The starting design is an antibody Fv modelled against bacterial holo-[acyl-carrier-protein] synthase. It sits on a mostly helical patch, held largely by the third CDR loop of each chain. All structures and binding outcomes here come from computational prediction, not from measurement.

Target: MIILNNFYPGVDIVDVDRIKSSIEKYQDKFLSKVFNKEEQDYCNSKSNPFIHFSGKFAAKEAVMKAVYSSKKLNSISFKDISIINDKNGVPIVFINGNSEKSINISISHTNDQAIAFAILKEK

Starting design: VH: QVQLVQSGAEVKKPGASVKVSCKASGYTFKAYYMHWVRQAPGQGLEWMGYISAKFDETKYNEKFKGKATMTSDTSASTAYMELSSLRSDDTAVYYCARSKLFSTGLDYWGQGTTVTVSS VL: DIVMTQSPSTLSASVGDRVTITCKASQSEEFWVAWYQQKPGKAPKLLISDTSSLESGVPSRFSGSGSGTEFTLTISSLQPDDFATYFCQQILNMIYTFGQGTKLEIK

In silico complex, binder last:
Amino acid sequence: MIILNNFYPGVDIVDVDRIKSSIEKYQDKFLSKVFNKEEQDYCNSKSNPFIHFSGKFAAKEAVMKAVYSSKKLNSISFKDISIINDKNGVPIVFINGNSEKSINISISHTNDQAIAFAILKEK
Amino acid sequence: QVQLVQSGAEVKKPGASVKVSCKASGYTFKAYYMHWVRQAPGQGLEWMGYISAKFDETKYNEKFKGKATMTSDTSASTAYMELSSLRSDDTAVYYCARSKLFSTGLDYWGQGTTVTVSS
Amino acid sequence: DIVMTQSPSTLSASVGDRVTITCKASQSEEFWVAWYQQKPGKAPKLLISDTSSLESGVPSRFSGSGSGTEFTLTISSLQPDDFATYFCQQILNMIYTFGQGTKLEIK
Repeated sequence: MIILNNFYPGVDIVDVDRIKSSIEKYQDKFLSKVFNKEEQDYCNSKSNPFIHFSGKFAAKEAVMKAVYSSKKLNSISFKDISIINDKNGVPIVFINGNSEKSINISISHTNDQAIAFAILKEK
Repeated sequence: QVQLVQSGAEVKKPGASVKVSCKASGYTFKAYYMHWVRQAPGQGLEWMGYISAKFDETKYNEKFKGKATMTSDTSASTAYMELSSLRSDDTAVYYCARSKLFSTGLDYWGQGTTVTVSS
Repeated sequence: DIVMTQSPSTLSASVGDRVTITCKASQSEEFWVAWYQQKPGKAPKLLISDTSSLESGVPSRFSGSGSGTEFTLTISSLQPDDFATYFCQQILNMIYTFGQGTKLEIK
């Protein structure tokens, strides 16, 4: 039974080594399939890009799970989702280039794993 | 504005060593890979490896392991490639070339350094 | 160990011709390729990255295409300045591999 009306959570955990292996095998072909240019520039600016790519990957998975759980929304893919950090470093969800205010996310990581939580609020 | 300037031509005897330099300017040295590419006279291009100061990483083409040693000095924006135990078939032009992280393309190239190994 | 095979090895063509150079990978994985132009005594110049992305300052008569294991470089209307050797190059597992080159001679 749903405890929270109109709220649909999604969570995902990702091994950093899985993302690192994909990047090292397929390089910018993998990166371009999953991340747009702005996301890649952000991650590559960090001292360990693999952690940040993993965080955004987990965030996209979490968003997709939240959207899927709502069952009333259109299906969504990695290509449709962008995780863009504002000037304060806060990750903001964009769907097809537009800010998606109904979805909020949080991202955390260790050196080995990244986790993301998404919550979709339906009106 | 991106520029890669290599050290001058070298003539060496078999068994000697040579160290080629590549000084970068016009960009943040640490933010890019630096590659080395060999071209023997009348031949094609051979990728030798890259060095990344960002990742403290050097990757070699298996063919050149034990022959080539790549290093860099980030404070001087300079990459180095040393060839040991030179043989006549090491005679070639050696290029440095830059790439973005994880990128397929080598977007800027040095002018090349001719290394000639003869007795 | 990936081998990139270019064809033809040498190509003679006239100014104004449409020219196509092919690069084939020995493995069946999908890649992106880069294309380079090299004139005698000069360093290679990157023309195309990511299979089809034209580098800044490269004339629009150059184009790249392909997928899987087979890729092409096309010059839609050959100009005298296009006399050079052309190389394809791919990356897999952070290993960079060049094709053997195609020498384009203008009649």

Binder residues carry H: (heavy chain) or L: (light chain), and target residues have no prefix. Numbering is sequential along each chain.

In CDR-H3, H:F102 rests against I23, Q27, L31 and F50, while H:T104 hydrogen-bonds to D28. CDR-L3 runs along E24 to Q27, L:W32 covers D28, K29 and S32, and CDR-H2 reaches N44, K46 and P49.

## Variant 1: L:W32->L

Q: Is predicted binding enhanced by L:W32->L?

A: No, it is essentially unaltered, and the starting design remains the running best. Leucine in this CDR-L1 position still touches D28 and K29 but no longer reaches S32, suggesting that the full tryptophan ring is dispensable.

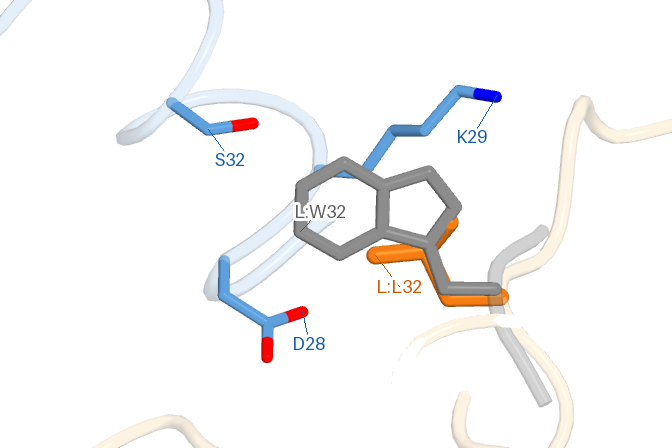
L:W32->L beside D28, K29 and S32, with the old side chain gray, the new one orange and target residues blue. Each close-up shows one of several predicted models, with close polar atoms joined by dashes; the text follows the consensus of the predictions, so the two can differ.

## Variant 2: H:G105->K

Q: Assume H:G105->K is introduced. Is binding predicted to drop?

A: No, it is predicted to rise sharply, and this becomes the running best. Neither residue makes a steady target contact from this CDR-H3 position. Elsewhere, H:T104 gains packing against D28, and the L:I91 backbone gains a hydrogen bond to K29. Replacing flexible glycine may steady the loop, though the contacts alone hardly explain so large a gain.

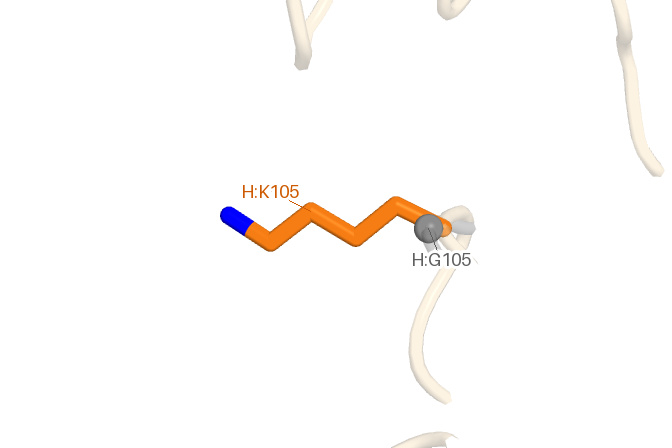
H:G105->K, with no target residue near enough to draw.

## Variant 3: H:F102->L

Q: Is H:F102->L predicted to be affinity-enhancing, affinity-reducing or affinity-neutral?

A: Strongly affinity-reducing in the model, so phenylalanine stays. Its ring lies against I23, Q27, L31 and F50, and its backbone hydrogen-bonds to that of D28. With leucine, the binder cannot be placed reliably. A smaller hydrophobic side chain probably fills this patch too poorly to anchor the loop.

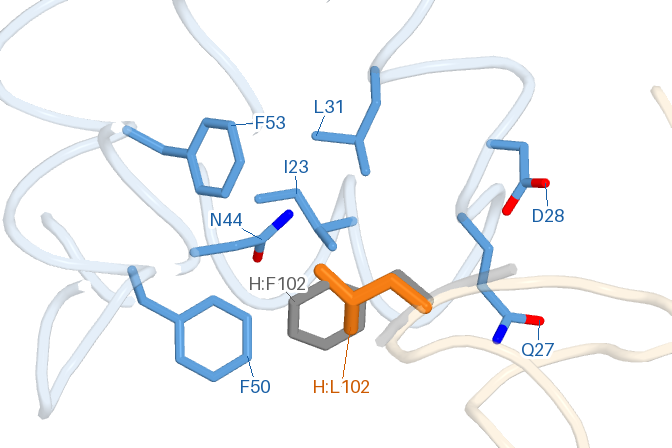
H:F102->L among target residues including I23, Q27, L31 and F50.

## Variant 4: L:I91->S

Q: Can I order L:I91->S without expecting to lose binding?

A: Yes, binding is predicted to improve, and this becomes the running best. Serine in CDR-L3 trades isoleucine's packing on Q27 and backbone bond to K29 for a hydrogen bond to Q27. H:S103 and H:T104 also gain contacts with Q27, and H:K105 forms a salt bridge with D28. A small polar side chain plausibly suits the glutamine's amide and lets CDR-H3 settle closer.

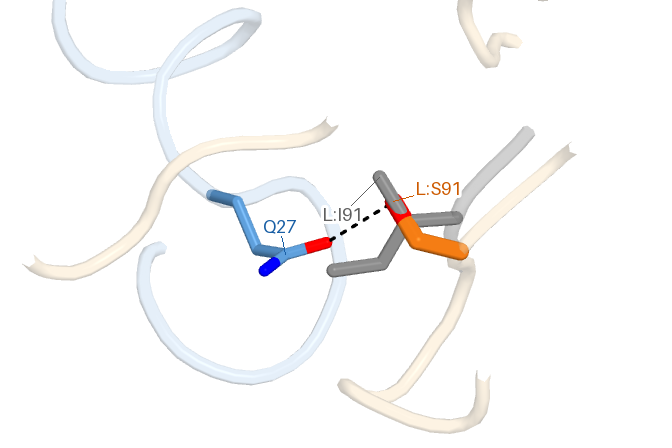
L:I91->S next to Q27.

## Variant 5: L:Y96->S

Q: Could you tell me whether L:Y96->S tends to improve or spoil binding?

A: It is predicted to spoil it badly, so tyrosine stays. Tyrosine hydrogen-bonds to Q27 from CDR-L3, whereas serine, presumably too short, makes no lasting contact. H:F102 also loses its Q27 packing and its backbone bond to D28, and H:S103 its backbone bond to Q27. The tyrosine therefore seems to support the neighbouring heavy-chain loop too.

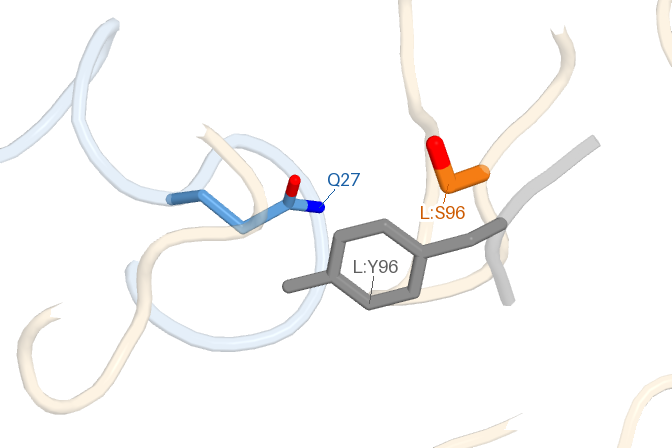
L:Y96->S next to Q27.

## Variant 6: H:T104->V

Q: Would you expect H:T104->V to help this binder engage the target?

A: No, predicted engagement is about the same, and the running best stands. Valine keeps the backbone bond to D28 but lacks the hydroxyl that also bonds to it. The packing on Q27 and the H:K105 salt bridge go too. New CDR-L3 contacts with K25 and Q27 may compensate.

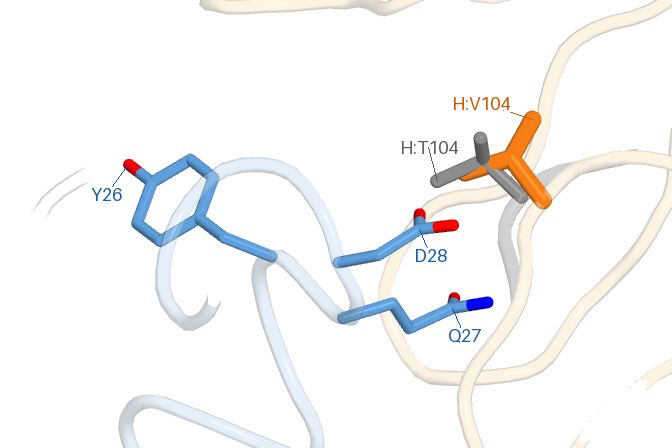
H:T104->V with Y26, Q27 and D28.

## Variant 7: H:F102->S

Q: Does H:F102->S enhance modelled binding?

A: No, it greatly diminishes it, and the mutation is dropped. As with leucine, no dependable binding arrangement emerges. Small, polar serine offers little to replace a ring against I23, L31 and F50, which supports reading this phenylalanine as an anchor.

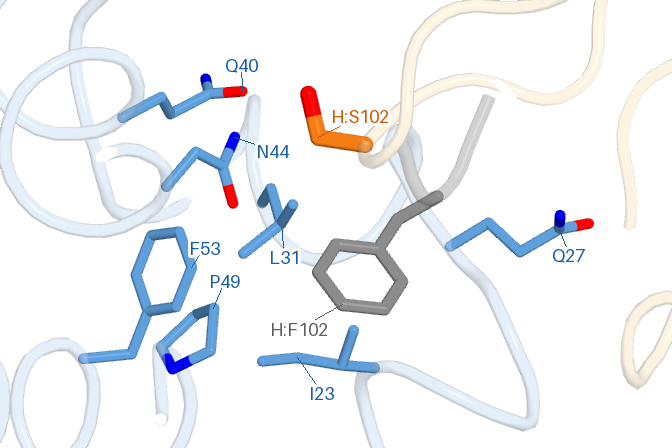
H:F102->S laid onto the earlier design's pose, near target residues including I23, Q27, L31 and F53.

## Variant 8: H:L101->I

Q: Suppose H:L101->I is introduced. Is binding predicted to drop?

A: No, it is predicted to stay level, and leucine is retained. Leucine touches N44 from CDR-H3, while isoleucine has no steady partner, and H:F102 loses its Q27 packing. Neither contact appears essential.

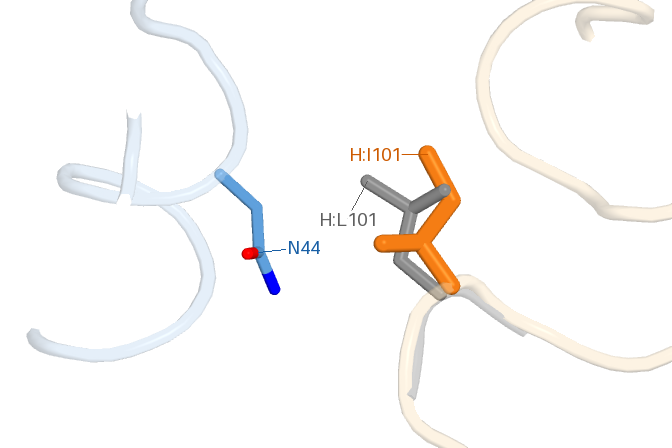
H:L101->I near N44.

## Variant 9: L:M94->Y

Q: How would you categorise the predicted effect of L:M94->Y on affinity?

A: Affinity-reducing in the model, so methionine stays. Both side chains lie against E24 and Q27 from CDR-L3. With tyrosine, H:F102 exchanges Q27 for N44 and F53, and H:T104 loses its side-chain bond to D28. The rigid ring may crowd the interface, but no single lost contact clearly explains the decline.

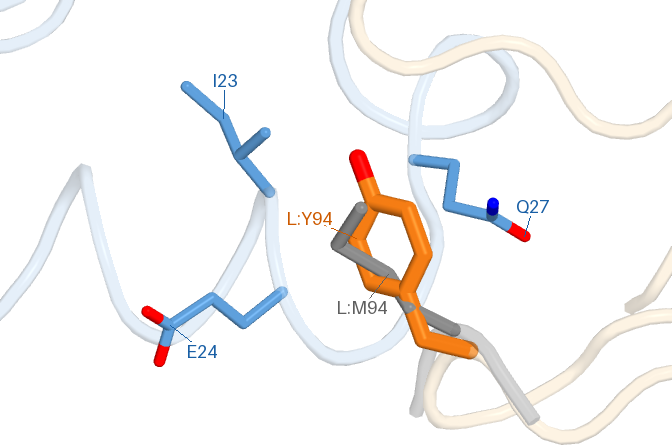
L:M94->Y with I23, E24 and Q27.

## Variant 10: H:T104->F

Q: Can I order H:T104->F without worrying about predicted binding?

A: No, binding is expected to drop, and threonine stays. Phenylalanine rests on D28 and keeps the backbone bond, but the hydroxyl bond, the Q27 packing and the H:K105 salt bridge disappear. Valine loses those without penalty, so the ring's bulk is the likelier cause.

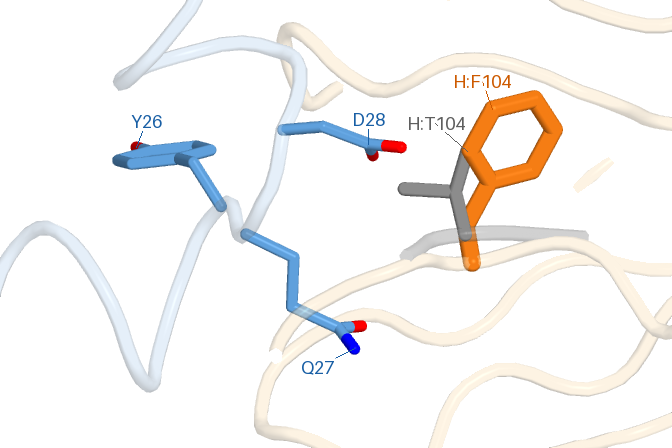
H:T104->F with Y26, Q27 and D28.

## Variant 11: L:W32->E

Q: Could you let me know whether L:W32->E improves or spoils binding?

A: It spoils predicted binding and is not kept. Glutamate forms a salt bridge with K29 but gives up tryptophan's contact with D28. The H:K105 salt bridge and the H:S103 backbone bond to Q27 also vanish. A negative charge near acidic D28 may cost more than pairing with K29 returns.

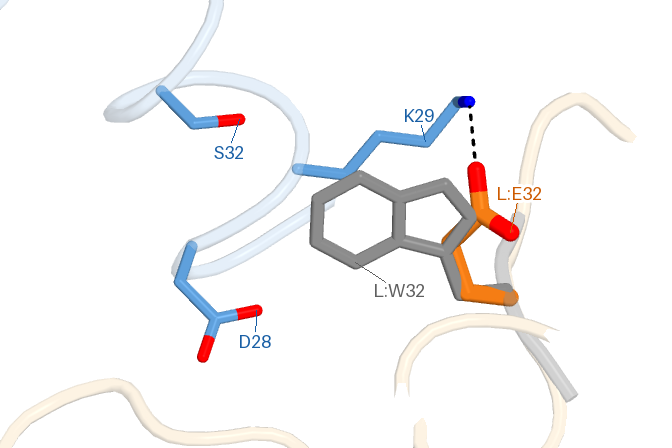
L:W32->E beside D28, K29 and S32.

## Variant 12: L:M94->G

Q: Would you expect L:M94->G to help engagement?

A: No, modelled engagement seems unaffected, and the running best is unchanged. Glycine gives up methionine's packing on E24 and Q27, but its backbone hydrogen-bonds to Q27, and L:N93 gains packing against K25. This position apparently accepts losing its side chain more readily than gaining a ring.

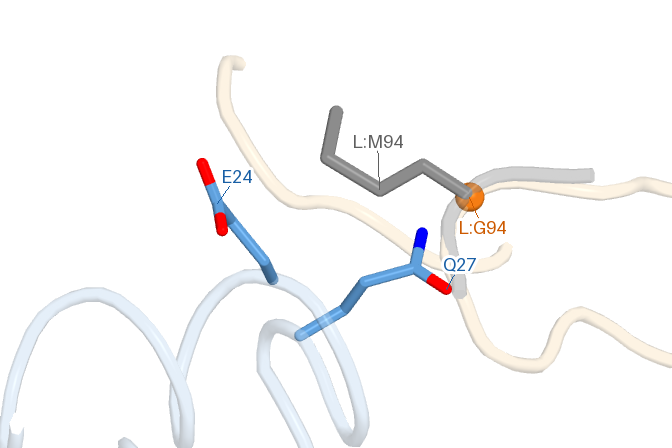
L:M94->G with E24 and Q27.

## Variant 13: L:W32->F

Q: Is computed binding enhanced by L:W32->F?

A: No, it is essentially unaltered, so tryptophan stays. Phenylalanine covers D28 and K29 just as tryptophan does. Taken with leucine and glutamate, this suggests that an uncharged packing surface matters more here than exact size.

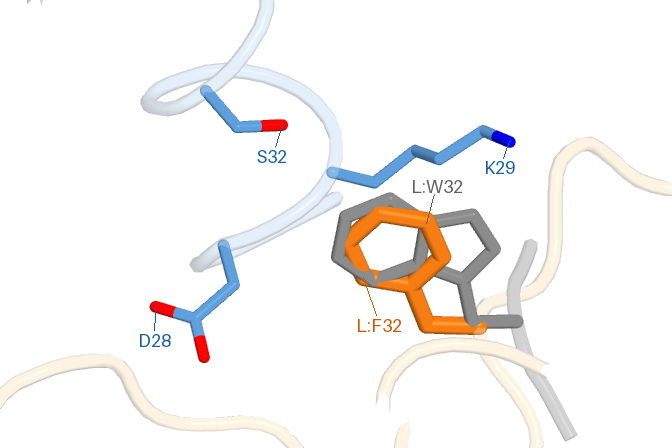
L:W32->F beside D28, K29 and S32.

## Variant 14: H:S103->Y

Q: If H:S103->Y is introduced, is binding predicted to fall?

A: No, it is predicted to hold level, and serine is retained. Serine hydrogen-bonds to Q27 and D28 from CDR-H3, whereas tyrosine leans on D28 and bonds to Q40. H:K100 gains a salt bridge with D41 as H:K105 loses its own with D28, so gains and losses may roughly cancel.

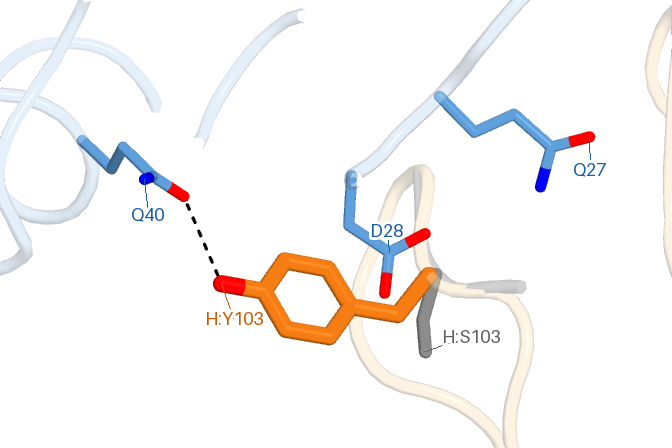
H:S103->Y with Q27, D28 and Q40.

## Variant 15: H:T104->I

Q: Would you class H:T104->I as enhancing, reducing or neutral for predicted affinity?

A: Neutral, and the running best stands. Isoleucine touches Q27 and D28 and keeps the backbone bond, while the hydroxyl bond and the H:K105 salt bridge are lost. CDR-L3 gains the same contacts as with valine. Threonine, valine and isoleucine all branch at the beta carbon, so shape may matter more here than polarity.

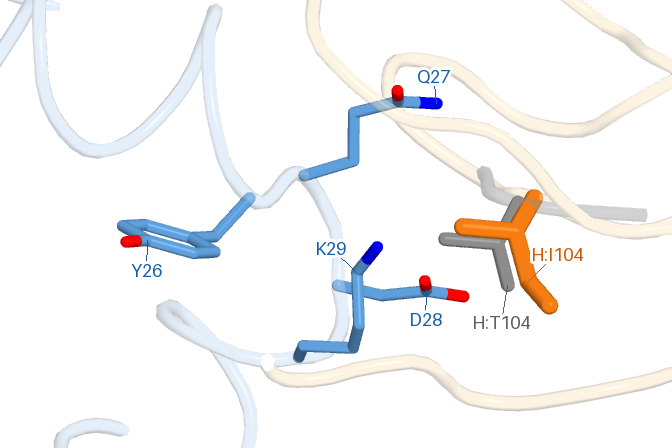
H:T104->I with Y26, Q27, D28 and K29.

## The overall best and what the target favors

The best design carries H:G105->K and L:I91->S and is predicted to bind far better than the start, with a confidently modelled interface.

Final design: VH: QVQLVQSGAEVKKPGASVKVSCKASGYTFKAYYMHWVRQAPGQGLEWMGYISAKFDETKYNEKFKGKATMTSDTSASTAYMELSSLRSDDTAVYYCARSKLFSTKLDYWGQGTTVTVSS VL: DIVMTQSPSTLSASVGDRVTITCKASQSEEFWVAWYQQKPGKAPKLLISDTSSLESGVPSRFSGSGSGTEFTLTISSLQPDDFATYFCQQSLNMIYTFGQGTKLEIK

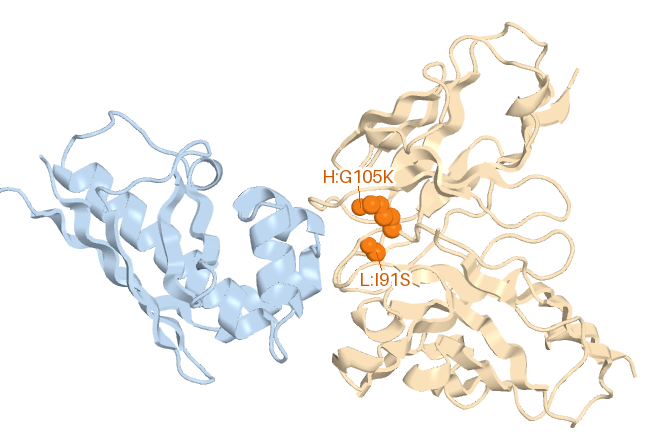
The whole final complex, with the target pale blue, the binder pale orange and side chains that differ from the start as orange spheres.

The predictions favor a binder that covers the hydrophobic patch of I23, L31 and F50 with phenylalanine at H:102, and offers Q27 hydrogen bonds from a small serine at L:91 and a long-reaching tyrosine at L:96. They also favor lysine over glycine at H:105. That benefit may lie in loop shape, since it appears before the D28 salt bridge does, and several variants lose the bridge at no clear cost.

Other positions are more forgiving in the models. L:32 accepts tryptophan, phenylalanine or leucine, H:104 accepts beta-branched side chains, and isoleucine at H:101, tyrosine at H:103 and glycine at L:94 each change little. The predictions argue against shrinking H:F102 or L:Y96, placing aromatic rings at H:104 or L:94, and putting a negative charge at L:32, beside D28.